User: This site on acylphosphatase from Dehalococcoides mccartyi mixes charged side chains, aromatic rings and exposed backbone. How can a small helical binder replace the water around such varied chemistry?

The target is: MHCLRAIVKGKVQGVYFRDFTRTQATRLGLCGYAKNLANGAEVEVVAEGDKDALLEFLDLLRSGPPRAEVKDVETSWETATANYSDFRIKH

The starting minibinder is: SVEFIGAVYERSFAKLMEKFGGDEAKVSAEFDALEDEVGEEASNDEQFEAVAARFLKRHGLSLKEIFQ

A model of the two together, with the target as the first chain:
Amino acid sequence: MHCLRAIVKGKVQGVYFRDFTRTQATRLGLCGYAKNLANGAEVEVVAEGDKDALLEFLDLLRSGPPRAEVKDVETSWETATANYSDFRIKH
Amino acid sequence: SVEFIGAVYERSFAKLMEKFGGDEAKVSAEFDALEDEVGEEASNDEQFEAVAARFLKRHGLSLKEIFQ
């Protein structure tokens, strides 16, 4: 089990990015969260699960939903905590 | 199902833009609020529909109207 932390930057708030992320994570069997950051231009994503699923998930974050404009995805690979039982939207 | 909230977003976006006089910041804030409510209240299809229906109703819209 691996943990991916991603900071998604761009036009990514108000474009249902967090729900897009939850939907894709759930389909891929990943757990964690997506949260809007206070600066209005970033979404924090933490996902835990299978490494191949996380790599596919990262590609999906780089694309985003149709009205999103993803300019950068800053990534960090971390030790998995196994603290998540599902994937949730946080505010 | 999995893409339901995205479909609500896409089908209601133009109507909300018209309602708010083209003020995208206000429309974006409304969709952020929808996502917050989804995160707090919904874990199954019926709950996703209920949250979406409530969101649309406060903007004078309905699921029937936007999905025709």
């Amino acid at each position: 089990m691996h943990c991916l932390r991603a900071i998604v930057k761009g036009k990514v708030q108000g474009v249902y990015f967090r729900d897009f992320t939850r939907t894709q994570a759930t389909r891929l069997g990943l757990c964690g969260y997506a949260k809007n950051l206070a600066n209005g231009a970033e979404v924090e994503v933490v996902a835990e699960g299978d490494k191949d699923a996380l790599l596919e998930f990262l590609d999906l974050l780089r694309s985003g939903p149709p009205r999103a404009e993803v300019k950068d995805v800053e990534t960090s690979w971390e030790t998995a905590t196994a603290n998540y039982s599902d994937f949730r939207i946080k505010h | 199902s999995v893409e339901f909230i995205g479909a609500v977003y896409e089908r209601s976006f133009a109507k909300l833009m018209e309602k708010f006089g083209g003020d995208e910041a206000k429309v974006s804030a409304e969709f952020d609020a929808l996502e917050d409510e989804v995160g707090e209240e919904a874990s199954n299809d019926e709950q996703f529909e209920a949250v979406a229906a409530r969101f649309l109703k406060r903007h004078g819209l309905s699921l029937k109207e936007i999905f025709q």

Advisor: It has to match shape while giving buried polar groups new partners. All structures and binding outcomes here are computed, not measured. Residues belong to the binder unless marked as the target's.

User: In helix 1, I5 rests on target D19, and G6 grazes target Y16 and D19. In helix 2, D36 pairs with target R18 and touches target H91. Which way does I5->N + G6->Y + D36->W move binding?

Advisor: Sharply downward, by prediction. No reliable bound arrangement emerges. Two new bulky rings may crowd the interface, but the swaps can't be judged separately.

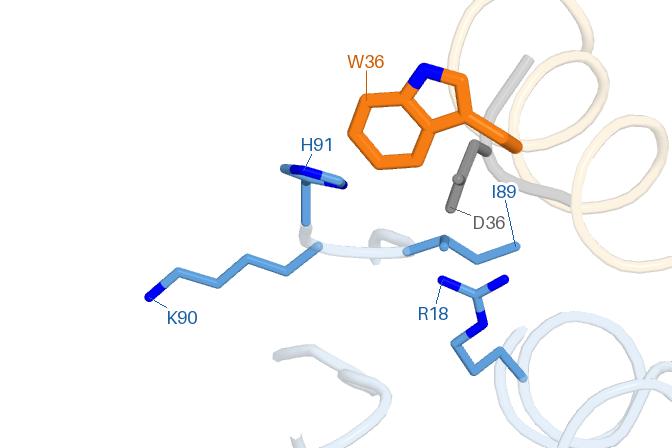
D36->W is shown near target R18, I89, K90 and H91, with the old side chain gray, the new one orange and target residues blue. The close-ups each come from a single predicted structure, whose polar contacts are dashed; the text counts only contacts that most of the models share.

User: V2 touches target T23, and F13 target R67. E35 pairs with target R18 and hydrogen-bonds to the backbone of target F17, R18 and D19. Does V2->S + F13->Q + E35->K affect binding?

Advisor: It seems to: predicted binding weakens greatly, and the binder's placement becomes uncertain. Backbone NH groups at the start of a helix, as in this target stretch, suit a carboxylate, so lysine is a plausible culprit.

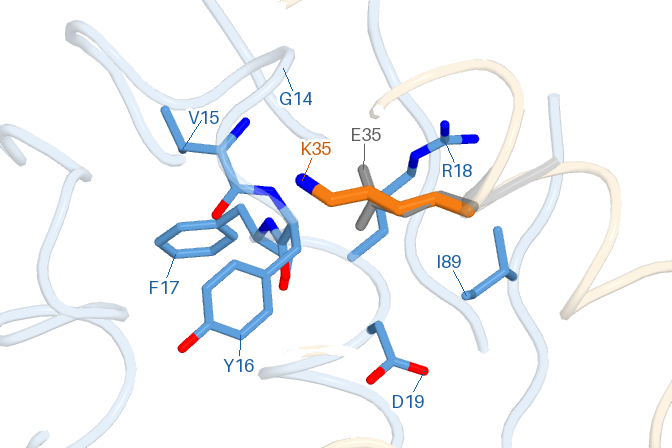
E35->K is overlaid on the earlier pose beside target F17, R18 and D19.

User: S28 lies against target G14. Is S28->D affinity-enhancing, reducing or neutral?

Advisor: Affinity-reducing in the model. D28 keeps that contact and gains a salt bridge to target K11, but E35 loses its bond to the target F17 backbone. The new charge pair may pull the binder from a better position.

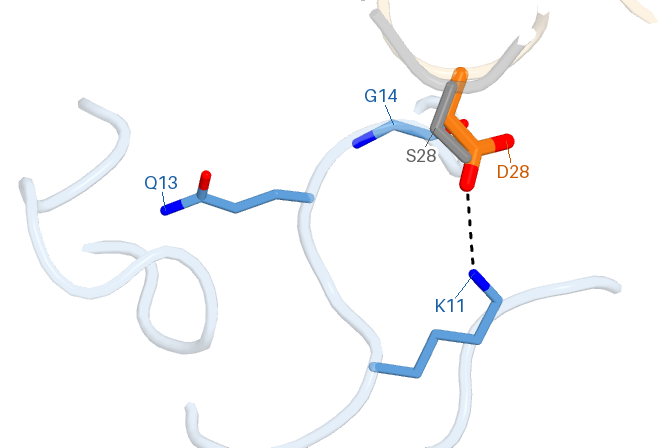
S28->D is shown with target K11, Q13 and G14.

User: Y9 bonds to the target G14 backbone and touches target V15, Y16 and R67. Is Y9->F + F13->Y + E35->R, which also alters F13's contact and E35's backbone bonds, an improvement?

Advisor: No, a large predicted step backward, with no dependable pose. Phenylalanine lacks the bonding hydroxyl, and arginine brings positive charge toward target R18. Either could contribute.

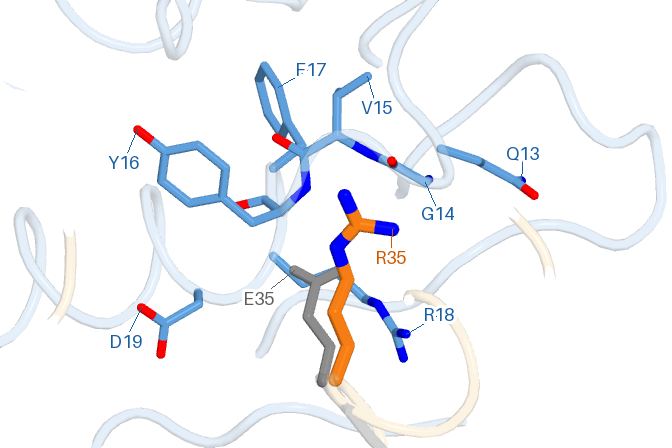
E35->R is overlaid on the earlier pose near target Y16, F17, R18 and D19.

User: F48, in helix 3, leans on target R22, while I5 meets target D19 and D36 pairs with target R18. Which direction does I5->K + D36->Q + F48->W take?

Advisor: Upward: predicted binding improves, making this the best design so far. K5 touches target T23, Q36 keeps target H91 but gives up the salt bridge, and W48 hydrogen-bonds to target D19. Y9 also gains a bond to target D19, and E10 one to target Y16. Tryptophan's ring NH, a donor phenylalanine lacks, may help, though all three swaps carry forward together.

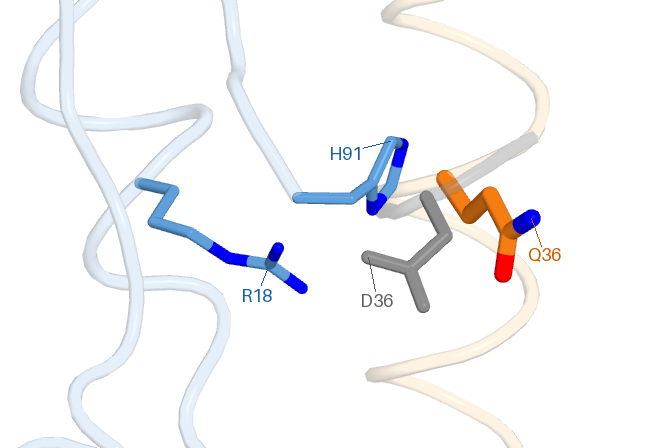
D36->Q is shown beside target R18 and H91.

User: V38, in helix 2, touches target D19 and makes a backbone hydrogen bond with target R22. Does V38->W matter?

Advisor: It appears to: modelled binding is much weaker. W38 keeps both contacts and reaches target Y16, but the newly gained Y9 and E10 bonds disappear. The large ring probably displaces its neighbors.

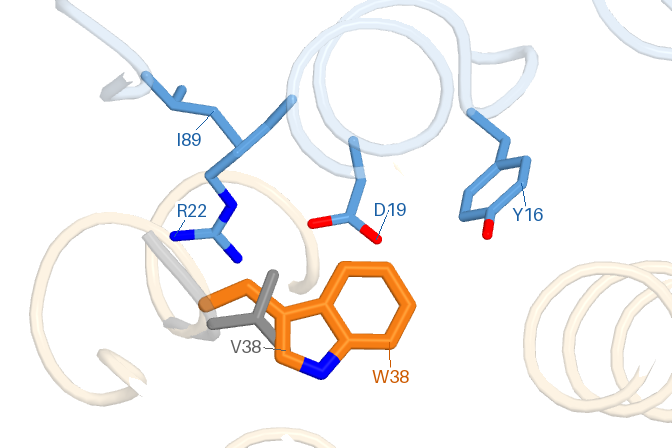
V38->W is shown among target Y16, D19, R22 and I89.

User: A53, in helix 3, has no lasting contact with the target. How would you categorise A53->R?

Advisor: Affinity-neutral, by prediction. Arginine finds no steady partner either, which likely explains it. A53 stays.

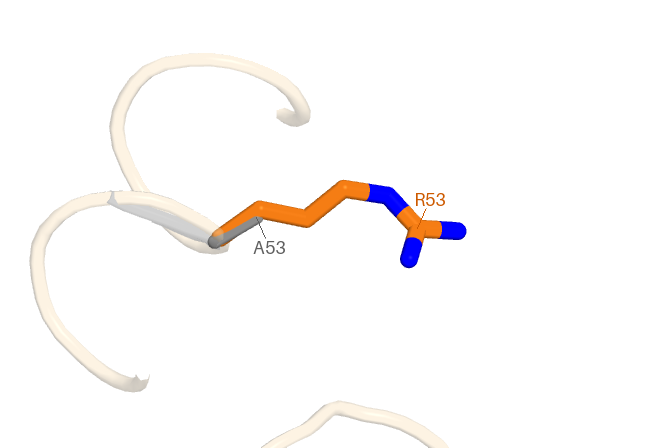
A53->R is shown with no target residue close enough to draw.

User: K5 touches target T23, F13 meets target R67, and E35 holds the target backbone. Does K5->A + F13->M + E35->D beat the best design so far?

Advisor: No, it is predicted to be far worse, and no convincing complex forms. Aspartate keeps the charge but is one carbon shorter, so it may not reach the backbone. The other swaps could also cost packing.

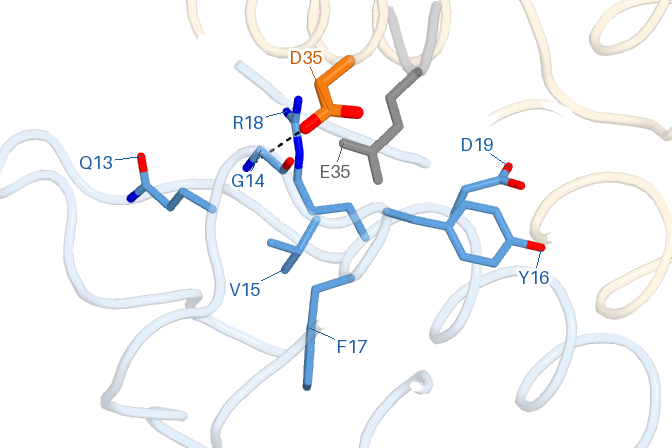
E35->D is shown with target Y16, F17, R18 and D19.

User: K5 and Q36 rest on target T23 and H91 respectively, while H59 in helix 3 has no steady target partner. Where does K5->I + Q36->D + H59->L send binding?

Advisor: Steeply downward in the model. I5 meets target Y16 and D19, D36 regains the salt bridge to target R18, and L59 stays out of contact. Y9 and E10 lose their bonds to target D19 and Y16, which may outweigh the gains, but the contacts don't reveal which swap is responsible.

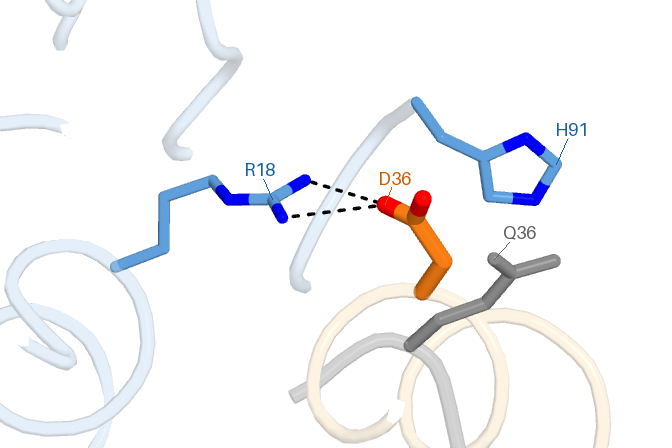
Q36->D is shown beside target R18 and H91.

User: E10, in helix 1, bonds to target Y16, touches target P66 and pairs with target R67. Does E10->G affect binding?

Advisor: It seems to: expected binding falls greatly, leaving no trustworthy pose. Glycine removes the acidic side chain and can loosen a helix, and both effects may count.

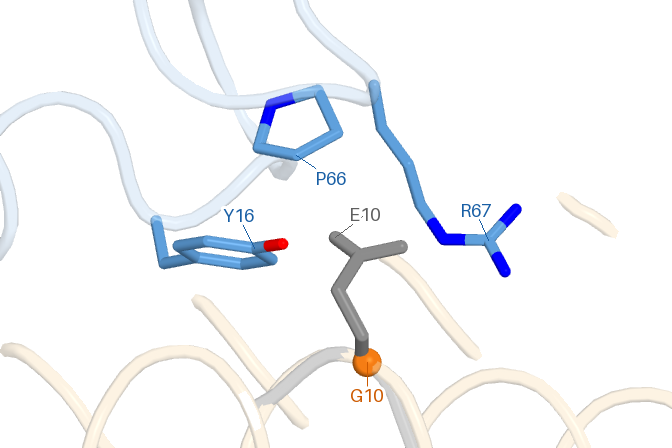
E10->G is overlaid on the earlier pose near target Y16, P66 and R67.

User: D32 bonds to the target G14 backbone and, like E35, pairs with target R18. Q36 touches target H91. Which category fits D32->S + E35->D + Q36->R?

Advisor: Strongly affinity-reducing, as computed, with the binding geometry unresolved. Removing one acid, shortening another and adding a positive charge probably makes helix 2 a poor partner for target R18.

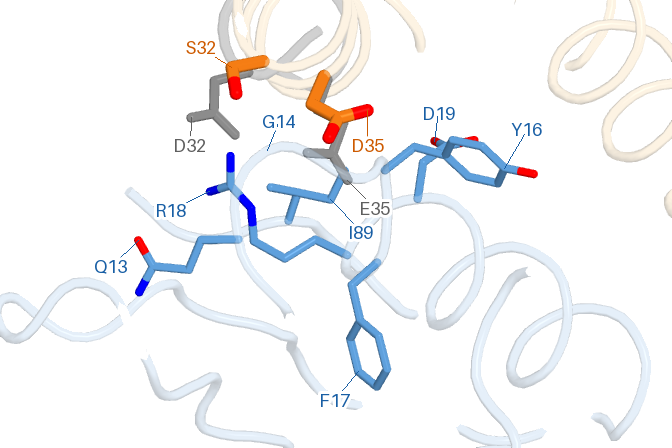
E35->D + D32->S is shown with target G14, F17, R18 and D19.

User: F31, in helix 2, only brushes target G14 and Y16. Is F31->I an improvement?

Advisor: Yes, a predicted improvement, and it joins the best design so far. I31 settles against target G14, V15 and Y16, and Y9 reaches target F20, although E10 loses its bond to target Y16. The compact, branched side chain seems to fit this loop better than a flat ring.

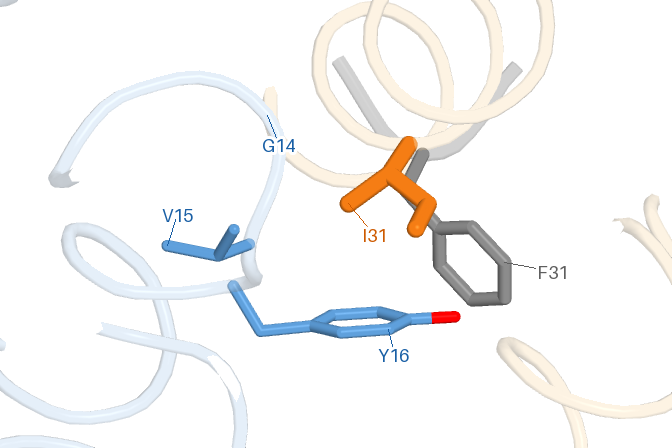
F31->I is shown against target G14, V15 and Y16.

User: E10 pairs with target R67, E35 grips the target backbone, and E40 bonds to target H91. Which way does E10->D + E35->N + E40->F go?

Advisor: Far downward in predicted binding, with no clear docking position. Shortening one acid and removing two likely undermines several polar contacts at once.

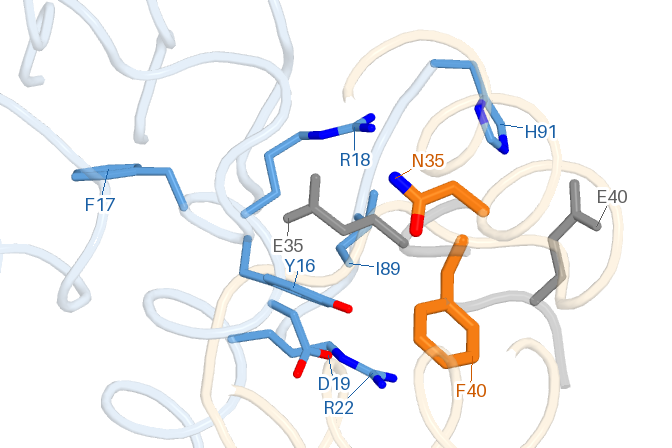
E35->N + E40->F is overlaid on the earlier pose near target F17, R18, D19 and H91.

User: K5 now bonds to target T23, and Q36 to target H91. D32 bonds to target G14 and N36 and pairs with target R18. Does K5->I + D32->N + Q36->D change binding?

Advisor: It seems to: predicted binding improves, and all three swaps are kept. I5 rests on target T23, N32 retains the hydrogen bonds without the salt bridge, and D36 pairs with target R18 while holding target H91. In effect, the charge moves one helical turn. K5->I + Q36->D fared badly alongside H59->L, so their value apparently depends on the surrounding sequence.

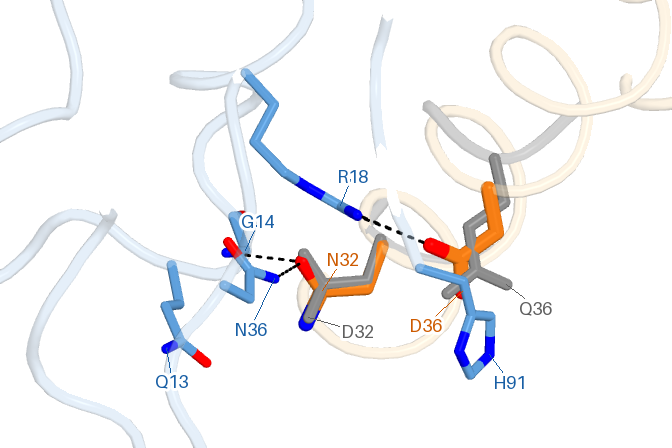
D32->N + Q36->D is shown with target G14, R18, N36 and H91.

User: E35 still bonds to the backbone of target F17, R18 and D19 and pairs with target R18. How does E35->P classify?

Advisor: Severely affinity-reducing, by prediction. P35 makes no lasting contact, the binder shifts, and Y9 loses its bond to target D19. This lone swap supports an anchoring role for glutamate, though proline may also distort helix 2.

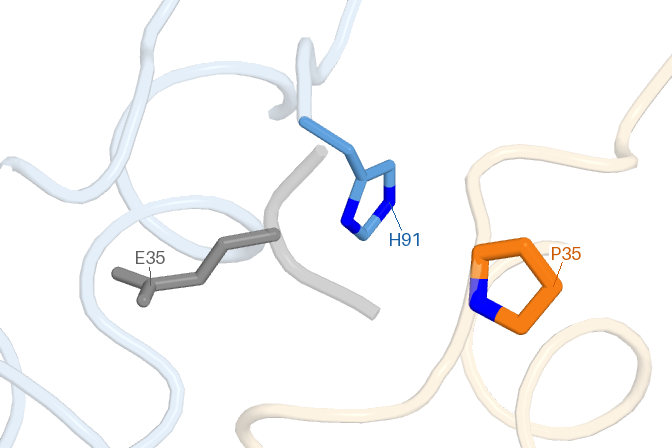
E35->P is shown near target H91, with the earlier binder overlaid on the variant's pose.

User: I31 sits against target G14 and Y16, N32 bonds to target G14, R18 and N36, and W48 bonds to target D19. Does I31->L + N32->D + W48->F improve on the best design so far?

Advisor: No, the model shows a step backward. D32 gains a salt bridge to target R18 but drops target N36, L31 merely grazes target R67, and F48 cannot hydrogen-bond to target D19. The lost packing and bonds probably outweigh the extra charge pair.

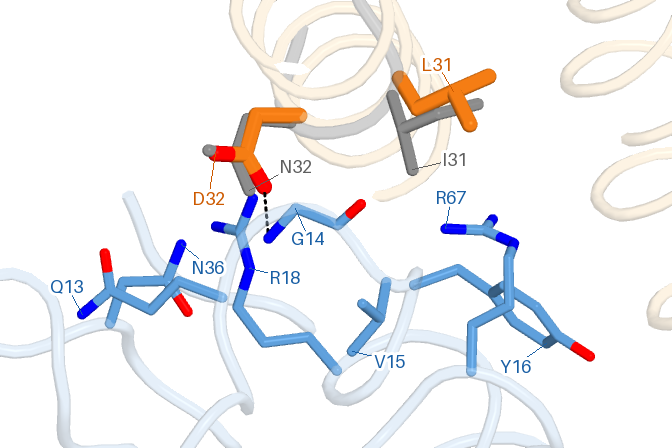
N32->D + I31->L is shown with target G14, Y16, R18, N36 and R67.

User: Which way does binding move with N32->R, replacing the amide that sits by target G14, R18 and N36?

Advisor: There is essentially no predicted change, so N32 stays. R32 keeps only the backbone hydrogen bond with target R18. The other bonds may be dispensable, but the contacts don't explain why losing them costs so little.

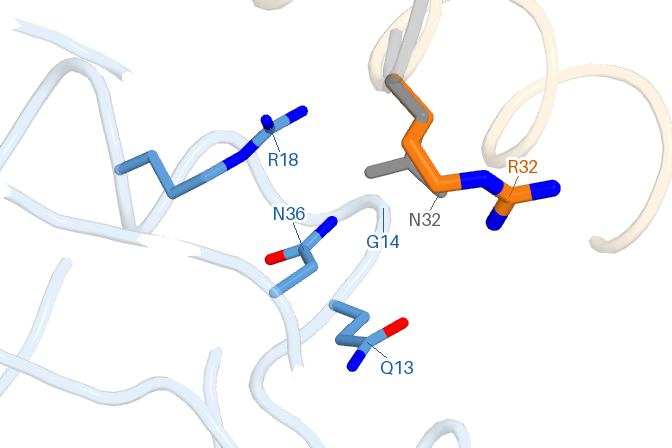
N32->R is shown with target Q13, G14, R18 and N36.

User: Which design is best overall?

Advisor: The one carrying F31->I + D32->N + F48->W, which is predicted to bind far better than the start. Positions 5 and 36 are back to their original residues.

Its sequence is: SVEFIGAVYERSFAKLMEKFGGDEAKVSAEINALEDEVGEEASNDEQWEAVAARFLKRHGLSLKEIFQ

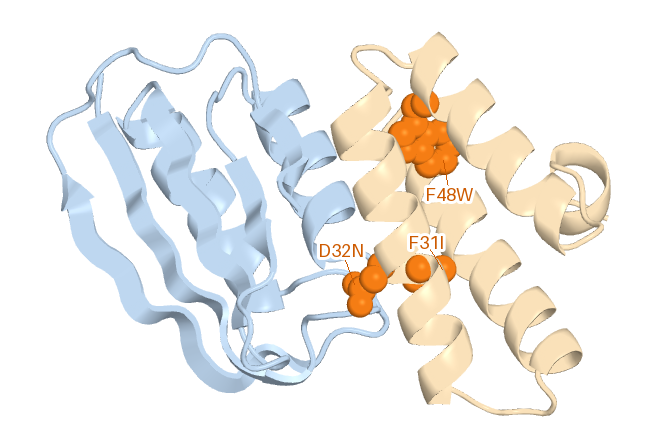
The whole final complex is shown with the target pale blue, the binder pale orange and side chains that differ from the start as orange spheres.

User: What does this target want from a binder?

Advisor: The predictions favor two glutamates: E35 against the backbone of target F17, R18 and D19, and E10 beside target Y16 and R67. Every variant replacing either fares far worse, even with aspartate, although most carry other swaps too.

Around these, they favor a branched hydrophobic residue at 31 against the target G14 to Y16 loop, and aromatic hydrogen-bond donors, Y9 and W48, facing target D19. An acid at 36 paired with target R18 works alongside a neutral amide at 32, a position that also tolerates arginine. V2 and I5 cover target T23.

They disfavor a bulky ring at 38, an acid at 28, and shortening or reversing the charge of E35. An added salt bridge or a larger contact appears to be a poor trade when it disturbs the hydrogen bonds of Y9, E10 or E35.